# Nanobody design against a DUF2218 domain-containing protein

The target, a DUF2218 domain-containing protein from Alphaproteobacteria: MPASVARVAMEQPRRYLGQLCRHFAHRLPVTLAETSGSIAFPAGTCALAAEGDVLALRIEAADPAALPGLEDVVARHLLRFAFRDPPEVSWAREAG

The starting nanobody, numbered sequentially like the target: EVQLVESGGGLVQAGGSLRLSCVASGIITNNSLLAWYRQPPGNERDWVATILGGGTNYADSVKGRFTVSRDNAKNTLYLQMNSLEPEDTATYYCWDDDREIWGQGTLVTVSS

Predicted starting complex, target first:
Amino acid sequence: MPASVARVAMEQPRRYLGQLCRHFAHRLPVTLAETSGSIAFPAGTCALAAEGDVLALRIEAADPAALPGLEDVVARHLLRFAFRDPPEVSWAREAG
Amino acid sequence: EVQLVESGGGLVQAGGSLRLSCVASGIITNNSLLAWYRQPPGNERDWVATILGGGTNYADSVKGRFTVSRDNAKNTLYLQMNSLEPEDTATYYCWDDDREIWGQGTLVTVSS
Repeated sequence: MPASVARVAMEQPRRYLGQLCRHFAHRLPVTLAETSGSIAFPAGTCALAAEGDVLALRIEAADPAALPGLEDVVARHLLRFAFRDPPEVSWAREAG
Repeated sequence: EVQLVESGGGLVQAGGSLRLSCVASGIITNNSLLAWYRQPPGNERDWVATILGGGTNYADSVKGRFTVSRDNAKNTLYLQMNSLEPEDTATYYCWDDDREIWGQGTLVTVSS
């Protein structure tokens, strides 16, 4: 399965994990736990995990052409929520 | 500054069809996350459908009957509603997720 991953160093990764999941839950299927979550976008899924000072993001899509758009949707929402101290978000592609 | 304007609502008999439009005064793209919601009389606003890129999601109650689509050149989101039921009676709203704005709504009334 084509995938894209980002490990985002930031303060309060659990807070932003929750904020992302709750934002999308109004219009997409979302699973949310204390330190993990998932968002089912129409073209793929994003798994989220809070690991210490890191928000770990994993996007999977059957069509690799969908990955750039999903990366952008997730990143721009995270950056909007964290506008006072915006983290760096760097995506790395995985072949499966 | 950006506004969404819904249109196409009206009175229709059960089993009938309507197509709703939502015109944005700003640019929408394939990477815009757009949605339709509806508010039945006396009830809360419920999610209906979402479109992002070439993909769509639907509430279980409308799957197979409703189709969401977009025409980015016209900055327009559509909702094709087929096999309408009285329970589909509601004010329908479009939502732009990036701008966090609603349209003013368009009323759909389905008579038995």

The structures and binding effects described here are computed predictions, and none was measured.

## Mutant 1: positions 31, 50 and 97

The nanobody's Asn31 was changed to Arg, Thr50 to Asp and Asp97 to Ser. Predicted affinity fell sharply, so the starting design remained the running best.

Asn31, in CDR1, had touched the target's Gly69 and hydrogen-bonded to Asp72. Thr50, in CDR2, had hydrogen-bonded to the backbone of target Arg27. Asp97, in CDR3, had formed a salt bridge with that arginine and hydrogen bonds with target His23 and His77. Serine cannot form a salt bridge, but the mutant had no reliable binding mode and no single replacement could be blamed.

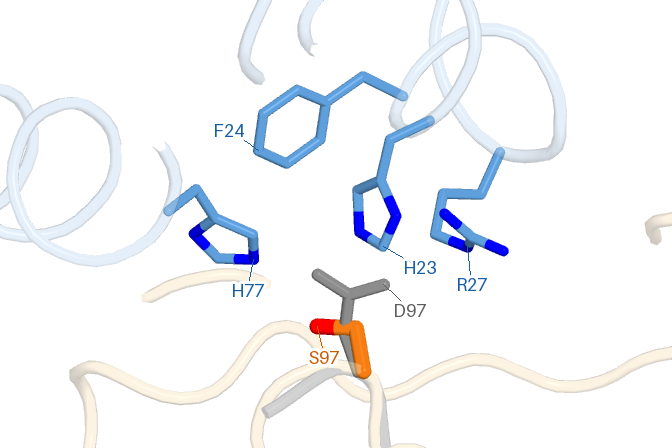
Asp97 to Ser, overlaid on the earlier pose near target His23 and Arg27, with the old side chain gray, the new one orange and target residues blue. Throughout, dashed lines are the polar contacts of just the one model drawn; a bond that most other predictions lack is treated as absent in the text.

## Mutant 2: position 31

Replacing the binder's Asn31 with Trp gave a clear predicted gain, and this mutant became the running best.

The hydrogen bond to target Asp72 disappeared, while a backbone hydrogen bond to Arg76 survived. The indole ring lay against the target's Ala43, Ala66, Gly69 and Leu70. Alanine and glycine leave room for a broad ring, and covering this nonpolar patch probably outweighed both the lost bond and some loosening around target Arg27.

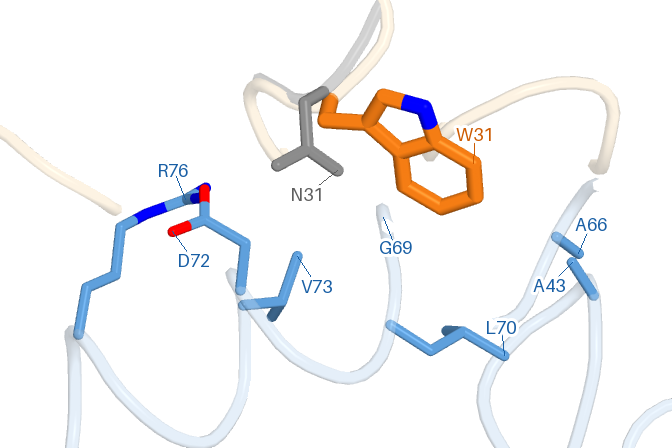
Asn31 to Trp beside target Ala43, Ala66, Gly69 and Leu70.

## Mutant 3: positions 50, 57 and 95

The binder's Thr50 was changed to Asp, Asn57 to Thr and Trp95 to His. The mutant ranked far lower than the running best and was discarded.

Asn57, in CDR2, had only grazed the target, but Thr50 and the CDR3 residue Trp95 had both engaged target Arg27. No dependable complex emerged. Burying a charge at position 50 or shrinking the ring at 95 could each have disturbed the arginine's surroundings.

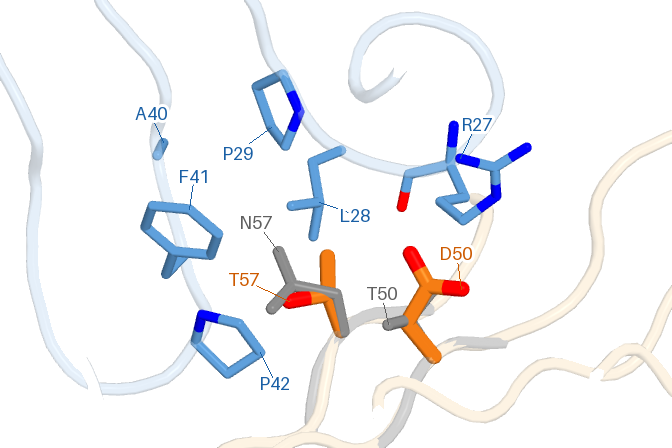
Thr50 to Asp and Asn57 to Thr, overlaid on the earlier pose near target Arg27, Leu28 and Pro42.

## Mutant 4: positions 33, 95 and 98

Changing the binder's Leu33 to Ile, Trp95 to Pro and Asp98 to Thr brought a large predicted loss, and none was kept.

Leu33, in CDR1, had rested against target Phe24 and Arg27, while Asp98, in CDR3, had paired with Arg76. The mutant's placement was uncertain. Proline removed the ring beside target Arg27 and may have distorted the binder's backbone, although the other replacements could also have contributed.

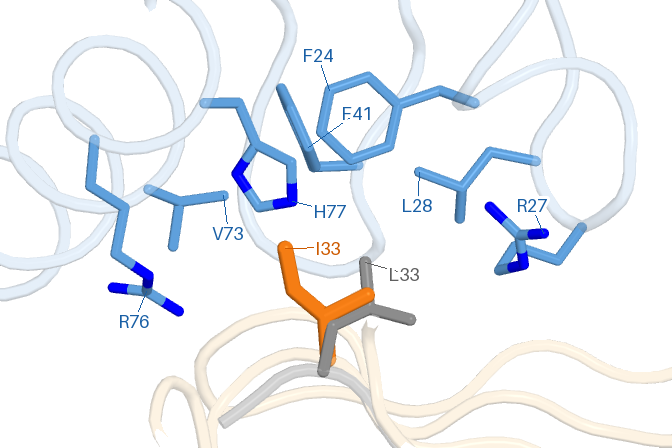
Leu33 to Ile, overlaid on the earlier pose near target Phe24 and Arg27.

## Mutant 5: positions 97 and 100

In CDR3, Asp97 was changed to Ala and Glu100 to Met. The pair was predicted to be very harmful and was dropped.

These acids had formed salt bridges with the target's Arg27 and Arg80, respectively. Nonpolar side chains can supply neither interaction, which may explain why no convincing complex was found.

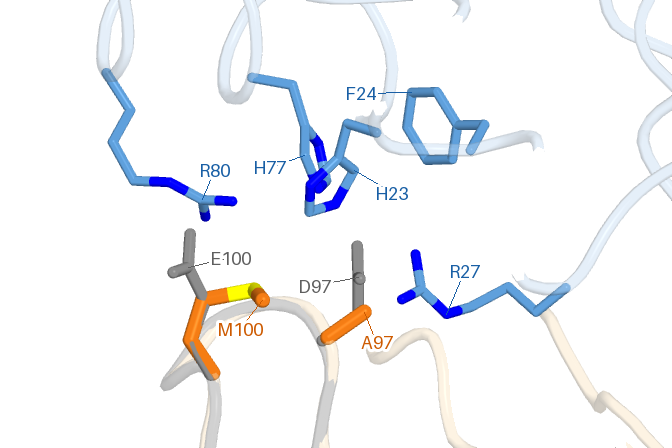
Asp97 to Ala and Glu100 to Met, overlaid on the earlier pose near target Arg27 and Arg80.

## Mutant 6: positions 55, 97 and 98

The binder's Gly55 became Ala, Asp97 became Glu and Asp98 became Asn. Predicted affinity fell steeply, leaving the running best unchanged.

Gly55, in CDR2, had merely brushed target Pro42. Glutamate kept the charge at 97 but lengthened its reach, while asparagine removed the charge facing target Arg76. Without a reliable pose, these effects could not be separated.

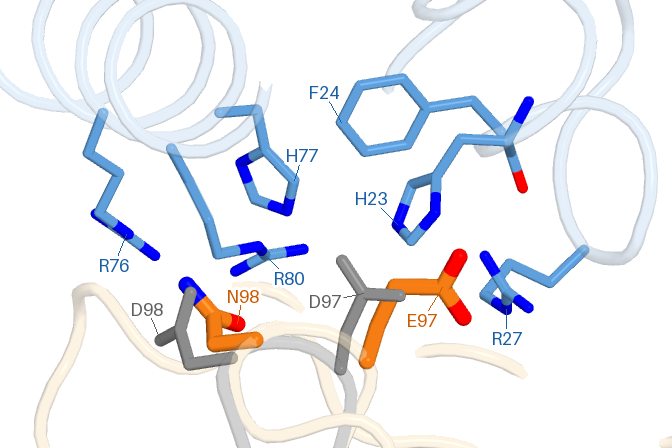
Asp97 to Glu and Asp98 to Asn, overlaid on the earlier pose near target Arg27 and Arg76.

## Mutant 7: positions 52 and 97

With the binder's Leu52 changed to Tyr and Asp97 to Glu, the design ranked far lower and was set aside.

Leu52, in CDR2, had nestled among target Phe41, Pro42 and Val73. The mutant could not be placed with confidence. Tyrosine may have crowded this hydrophobic site, or glutamate may again have been too long to fit between target His23 and Arg27.

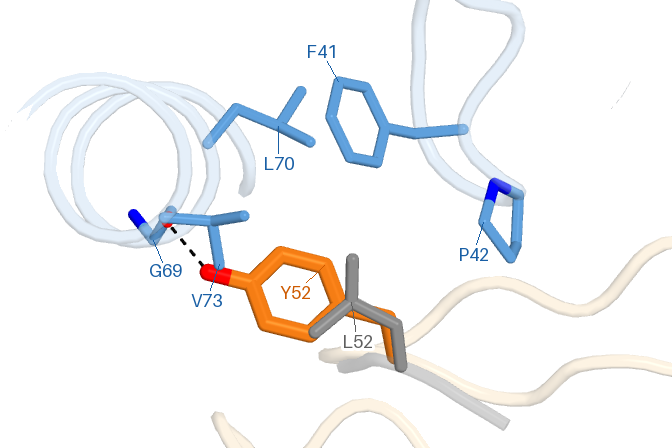
Leu52 to Tyr beside target Phe41, Pro42 and Val73.

## Mutant 8: positions 57 and 98

The binder's Asn57 was changed to Thr and Asp98 to Trp. Predicted affinity rose sharply, and both replacements joined Trp31 in the running best.

Thr57, like the asparagine, made only glancing contact. Trp98 gave up the salt bridge to target Arg76 but lay against Arg76, His77 and Arg80, keeping a backbone hydrogen bond to Arg80. Arginine offers a flat guanidinium group and an aliphatic stem, both good partners for an aromatic ring. The contacts pointed to Trp98 as the likelier cause, though it was not tested alone.

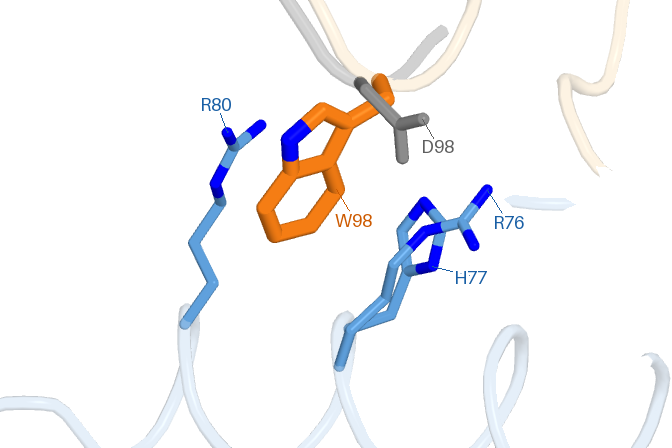
Asp98 to Trp beside target Arg76, His77 and Arg80.

## Mutant 9: position 97

Changing only the binder's Asp97 to His produced a large predicted loss, and aspartate was retained.

No credible binding mode remained. Histidine can hydrogen-bond, but it is bulkier and lacks the negative charge that had paired with target Arg27. This isolated replacement suggested that a small acid mattered here, beside the target's His23 and His77.

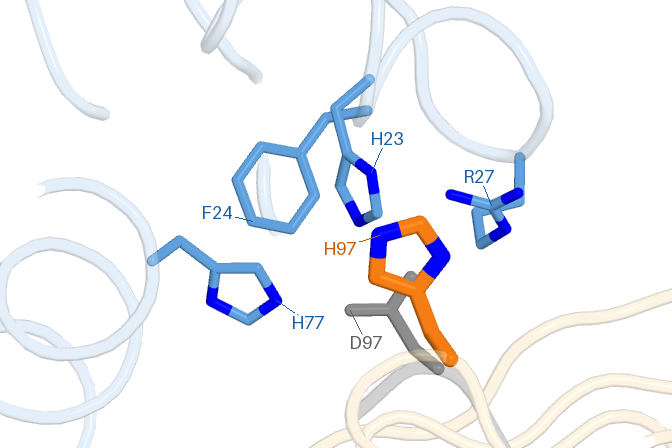
Asp97 to His, overlaid on the earlier pose near target His23, Arg27 and His77.

## Mutant 10: position 33

The replacement of the binder's Leu33 with Trp was predicted to be strongly harmful and was not carried forward.

Leucine had fitted against target Phe24 and Arg27, whereas the tryptophan mutant had no well-defined pose. Unlike positions 31 and 98, this site probably lacked room for an indole ring.

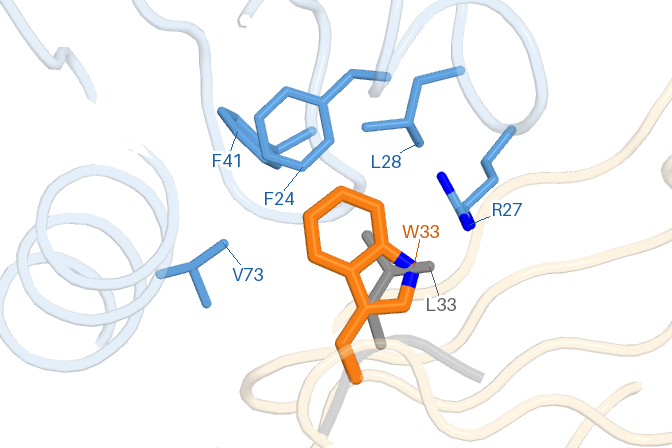
Leu33 to Trp beside target Phe24 and Arg27.

## Mutant 11: positions 33 and 57

The binder's Leu33 was changed to Ala and Thr57 to Val. The mutant ranked well below the running best, which stood.

Its position on the target was unresolved. Thr57 had contributed little contact, so a gap left by alanine beside target Phe24 was the more plausible cause. With the isoleucine and tryptophan mutants, this hinted that position 33 needed leucine's shape as well as its hydrophobicity.

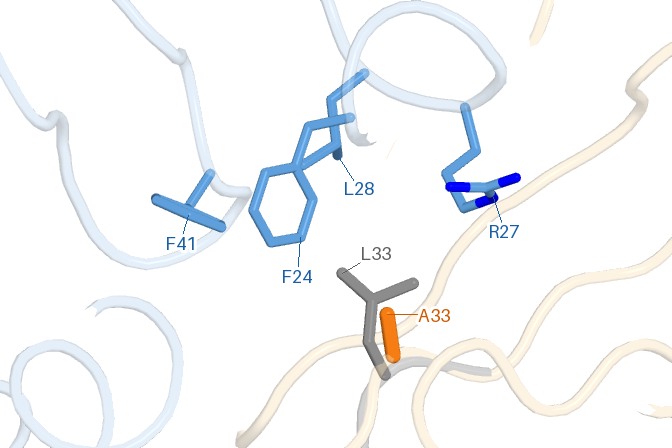
Leu33 to Ala, overlaid on the earlier pose near target Phe24 and Arg27.

## Mutant 12: positions 32, 52 and 97

The binder's Ser32 became Lys, Leu52 became Met and Asp97 became Gln. Predicted affinity fell heavily, and all were discarded.

Ser32, in CDR1, had skimmed target Arg76, which a lysine might repel. Methionine altered the shape facing target Phe41, and glutamine removed the charge facing Arg27. No trustworthy complex was available to distinguish these explanations.

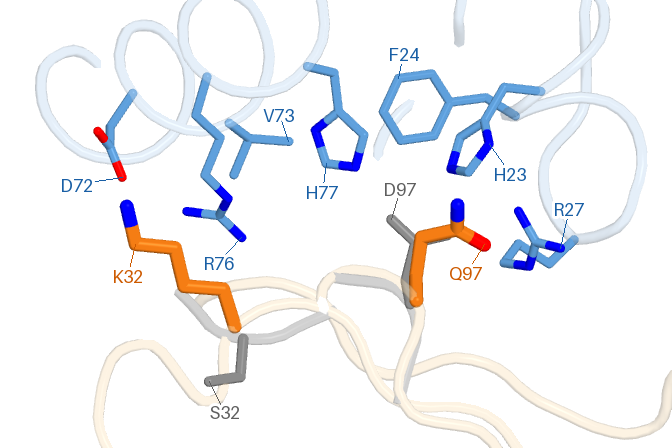
Asp97 to Gln and Ser32 to Lys, overlaid on the earlier pose near target Arg27 and Arg76.

## Mutant 13: positions 32, 52 and 57

The binder's Ser32 was changed to Thr, Leu52 to Ile and Thr57 to Tyr. The mutant ranked clearly higher and became the running best.

Thr32 still only skimmed target Arg76, and Ile52 kept leucine's partners. Tyr57, however, spread across the target's Leu28, Pro29, Ala40, Phe41 and Pro42 and hydrogen-bonded to the backbone of Ala40 and Phe41. A ring with a polar tip suits such a mixture of nonpolar side chains and exposed backbone, so tyrosine probably supplied much of the predicted gain, though it was not isolated. Elsewhere, Trp31 exchanged target Ala43 for Val73, and Leu33 reached target Leu28.

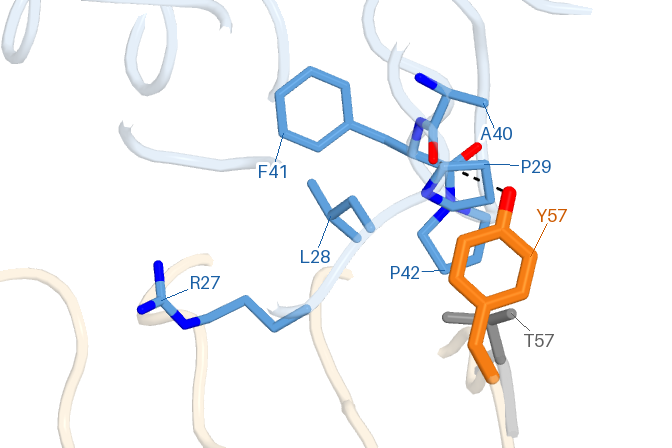
Thr57 to Tyr beside target Leu28, Pro29, Ala40, Phe41 and Pro42.

## Mutant 14: positions 32, 57 and 98

Changing the binder's Thr32 to Glu, Tyr57 to Phe and Trp98 to Glu caused a large predicted loss, so the running best was kept.

Glu32 remained peripheral. Phe57 preserved most of the ring contacts but, lacking a hydroxyl, lost the hydrogen bonds to the target backbone. Glu98 traded aromatic packing for salt bridges with target Arg76 and Arg80, and Trp31 lost its backbone bond to Arg76. The added charge pairs evidently did not compensate, perhaps because exposed salt bridges compete with water.

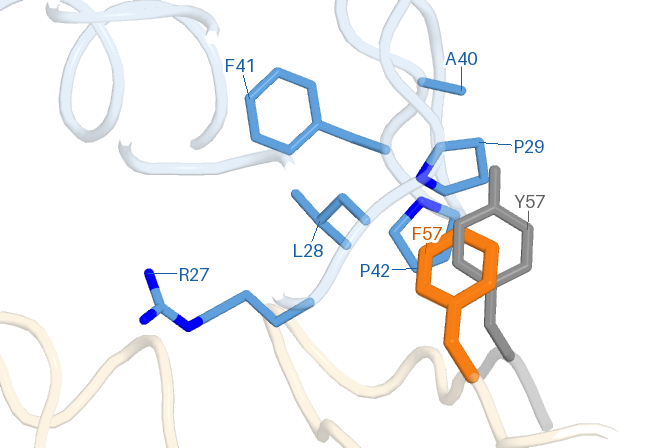
Tyr57 to Phe beside target Pro29, Ala40, Phe41 and Pro42.

## Mutant 15: position 97

The binder's Asp97 was changed to Trp alone. Predicted affinity fell sharply, and the replacement was rejected.

Aspartate had bonded to target His23 and Arg27, and without it no reliable pose was found. Although tryptophan suited the neighboring position 98, this site seemed to require a compact, charged group.

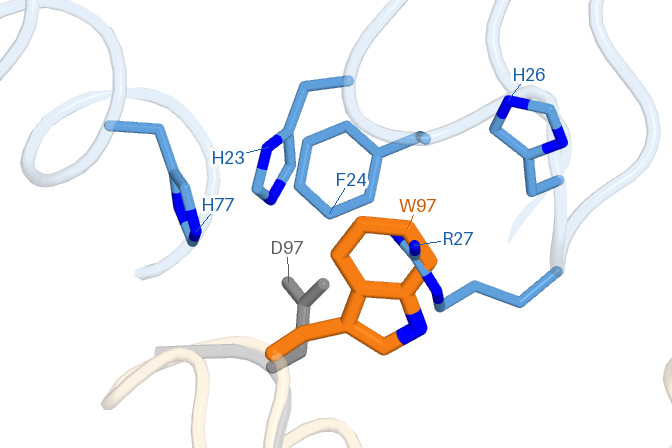
Asp97 to Trp, overlaid on the earlier pose near target His23 and Arg27.

## Mutant 16: positions 31, 53 and 98

The binder's Trp31 became Gly, Gly53 became Tyr and Trp98 became Gly. The combination was predicted to be severely harmful and was dropped.

The glycines removed the rings covering the target's Ala66 to Val73 patch and its Arg76 to Arg80 patch. Tyrosine added bulk in CDR2, where Gly53 had just reached target Ala43. Any of these could explain the lack of a convincing complex.

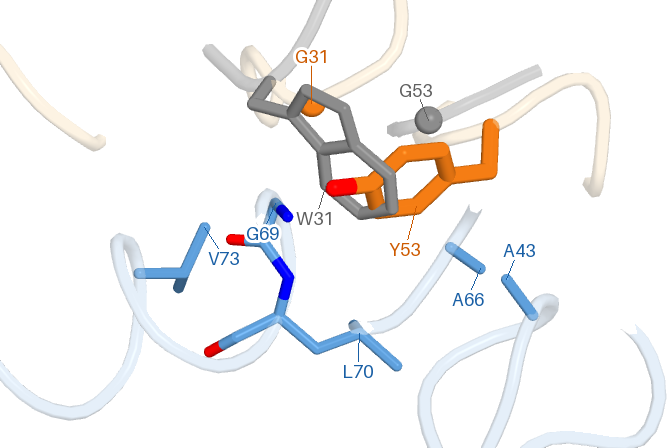
Trp31 to Gly and Gly53 to Tyr near target Ala43, Gly69 and Val73.

## Mutant 17: position 53

With only the binder's Gly53 changed to Ser, the mutant ranked far lower, and glycine stayed.

Glycine had scarcely met target Ala43, and serine made no consistent contact, so the contacts did not explain the result. The CDR2 loop may need a backbone conformation that glycine adopts most easily.

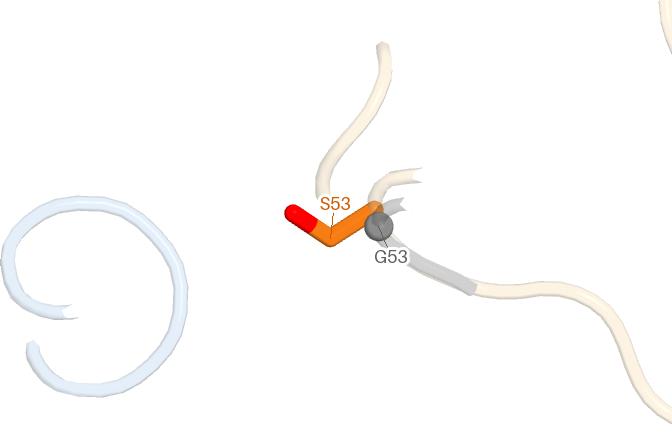
Gly53 to Ser, with no target residue near enough to be drawn.

## Mutant 18: positions 50 and 97

The binder's Thr50 was changed to Arg and Asp97 to Leu. The predicted loss was large, and neither was kept.

Both original residues had bonded to target Arg27. The mutant, which had no dependable pose, introduced a like charge nearby and removed the opposite one, and either change could have been responsible.

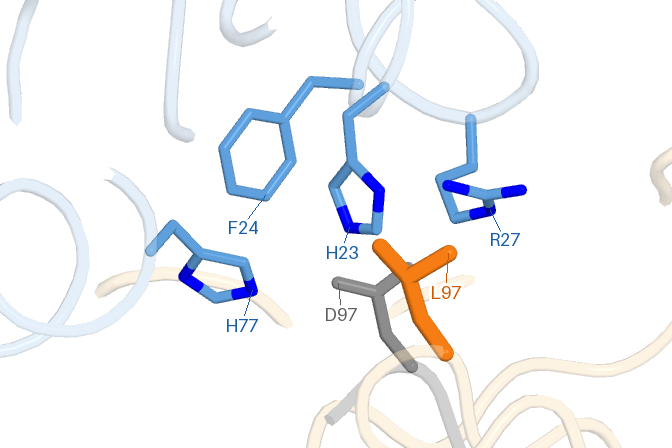
Asp97 to Leu, overlaid on the earlier pose near target His23 and Arg27.

## The final design

Mutant 13 was the overall best, ranking far higher than the start, with a confidently predicted interface. It carried Asn31 to Trp, Ser32 to Thr, Leu52 to Ile, Asn57 to Tyr and Asp98 to Trp.

Its sequence: EVQLVESGGGLVQAGGSLRLSCVASGIITNWTLLAWYRQPPGNERDWVATIIGGGTYYADSVKGRFTVSRDNAKNTLYLQMNSLEPEDTATYYCWDDWREIWGQGTLVTVSS

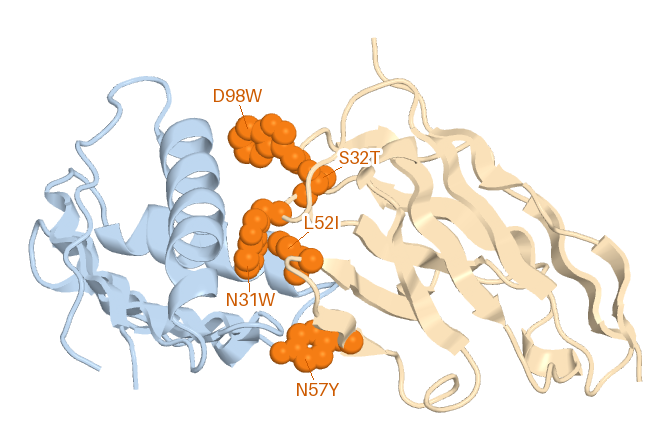
The final complex, with the target pale blue, the binder pale orange and side chains that differ from the start as orange spheres.

## What the predictions favor

The predictions favor a conserved core around the target's Arg27. The binder's Asp97 supplies the salt bridge and also bonds to target His23, and every mutant that replaced it ranked far lower. Leu33, Thr50, Trp95 and the framework residues Tyr37 and Trp47 complete the arginine's surroundings.

Around this core, they favor aromatic side chains on the binder: Trp31 over target Ala66, Gly69, Leu70 and Val73, Trp98 against Arg76, His77 and Arg80, and Tyr57 over Leu28, Pro29 and Ala40 to Pro42, with its hydroxyl available to the target backbone. Position 52 suits leucine or isoleucine.

They argue against replacing the binder's Asp97 or Gly53, resizing Leu33, or assuming that every target arginine is best met by an acid.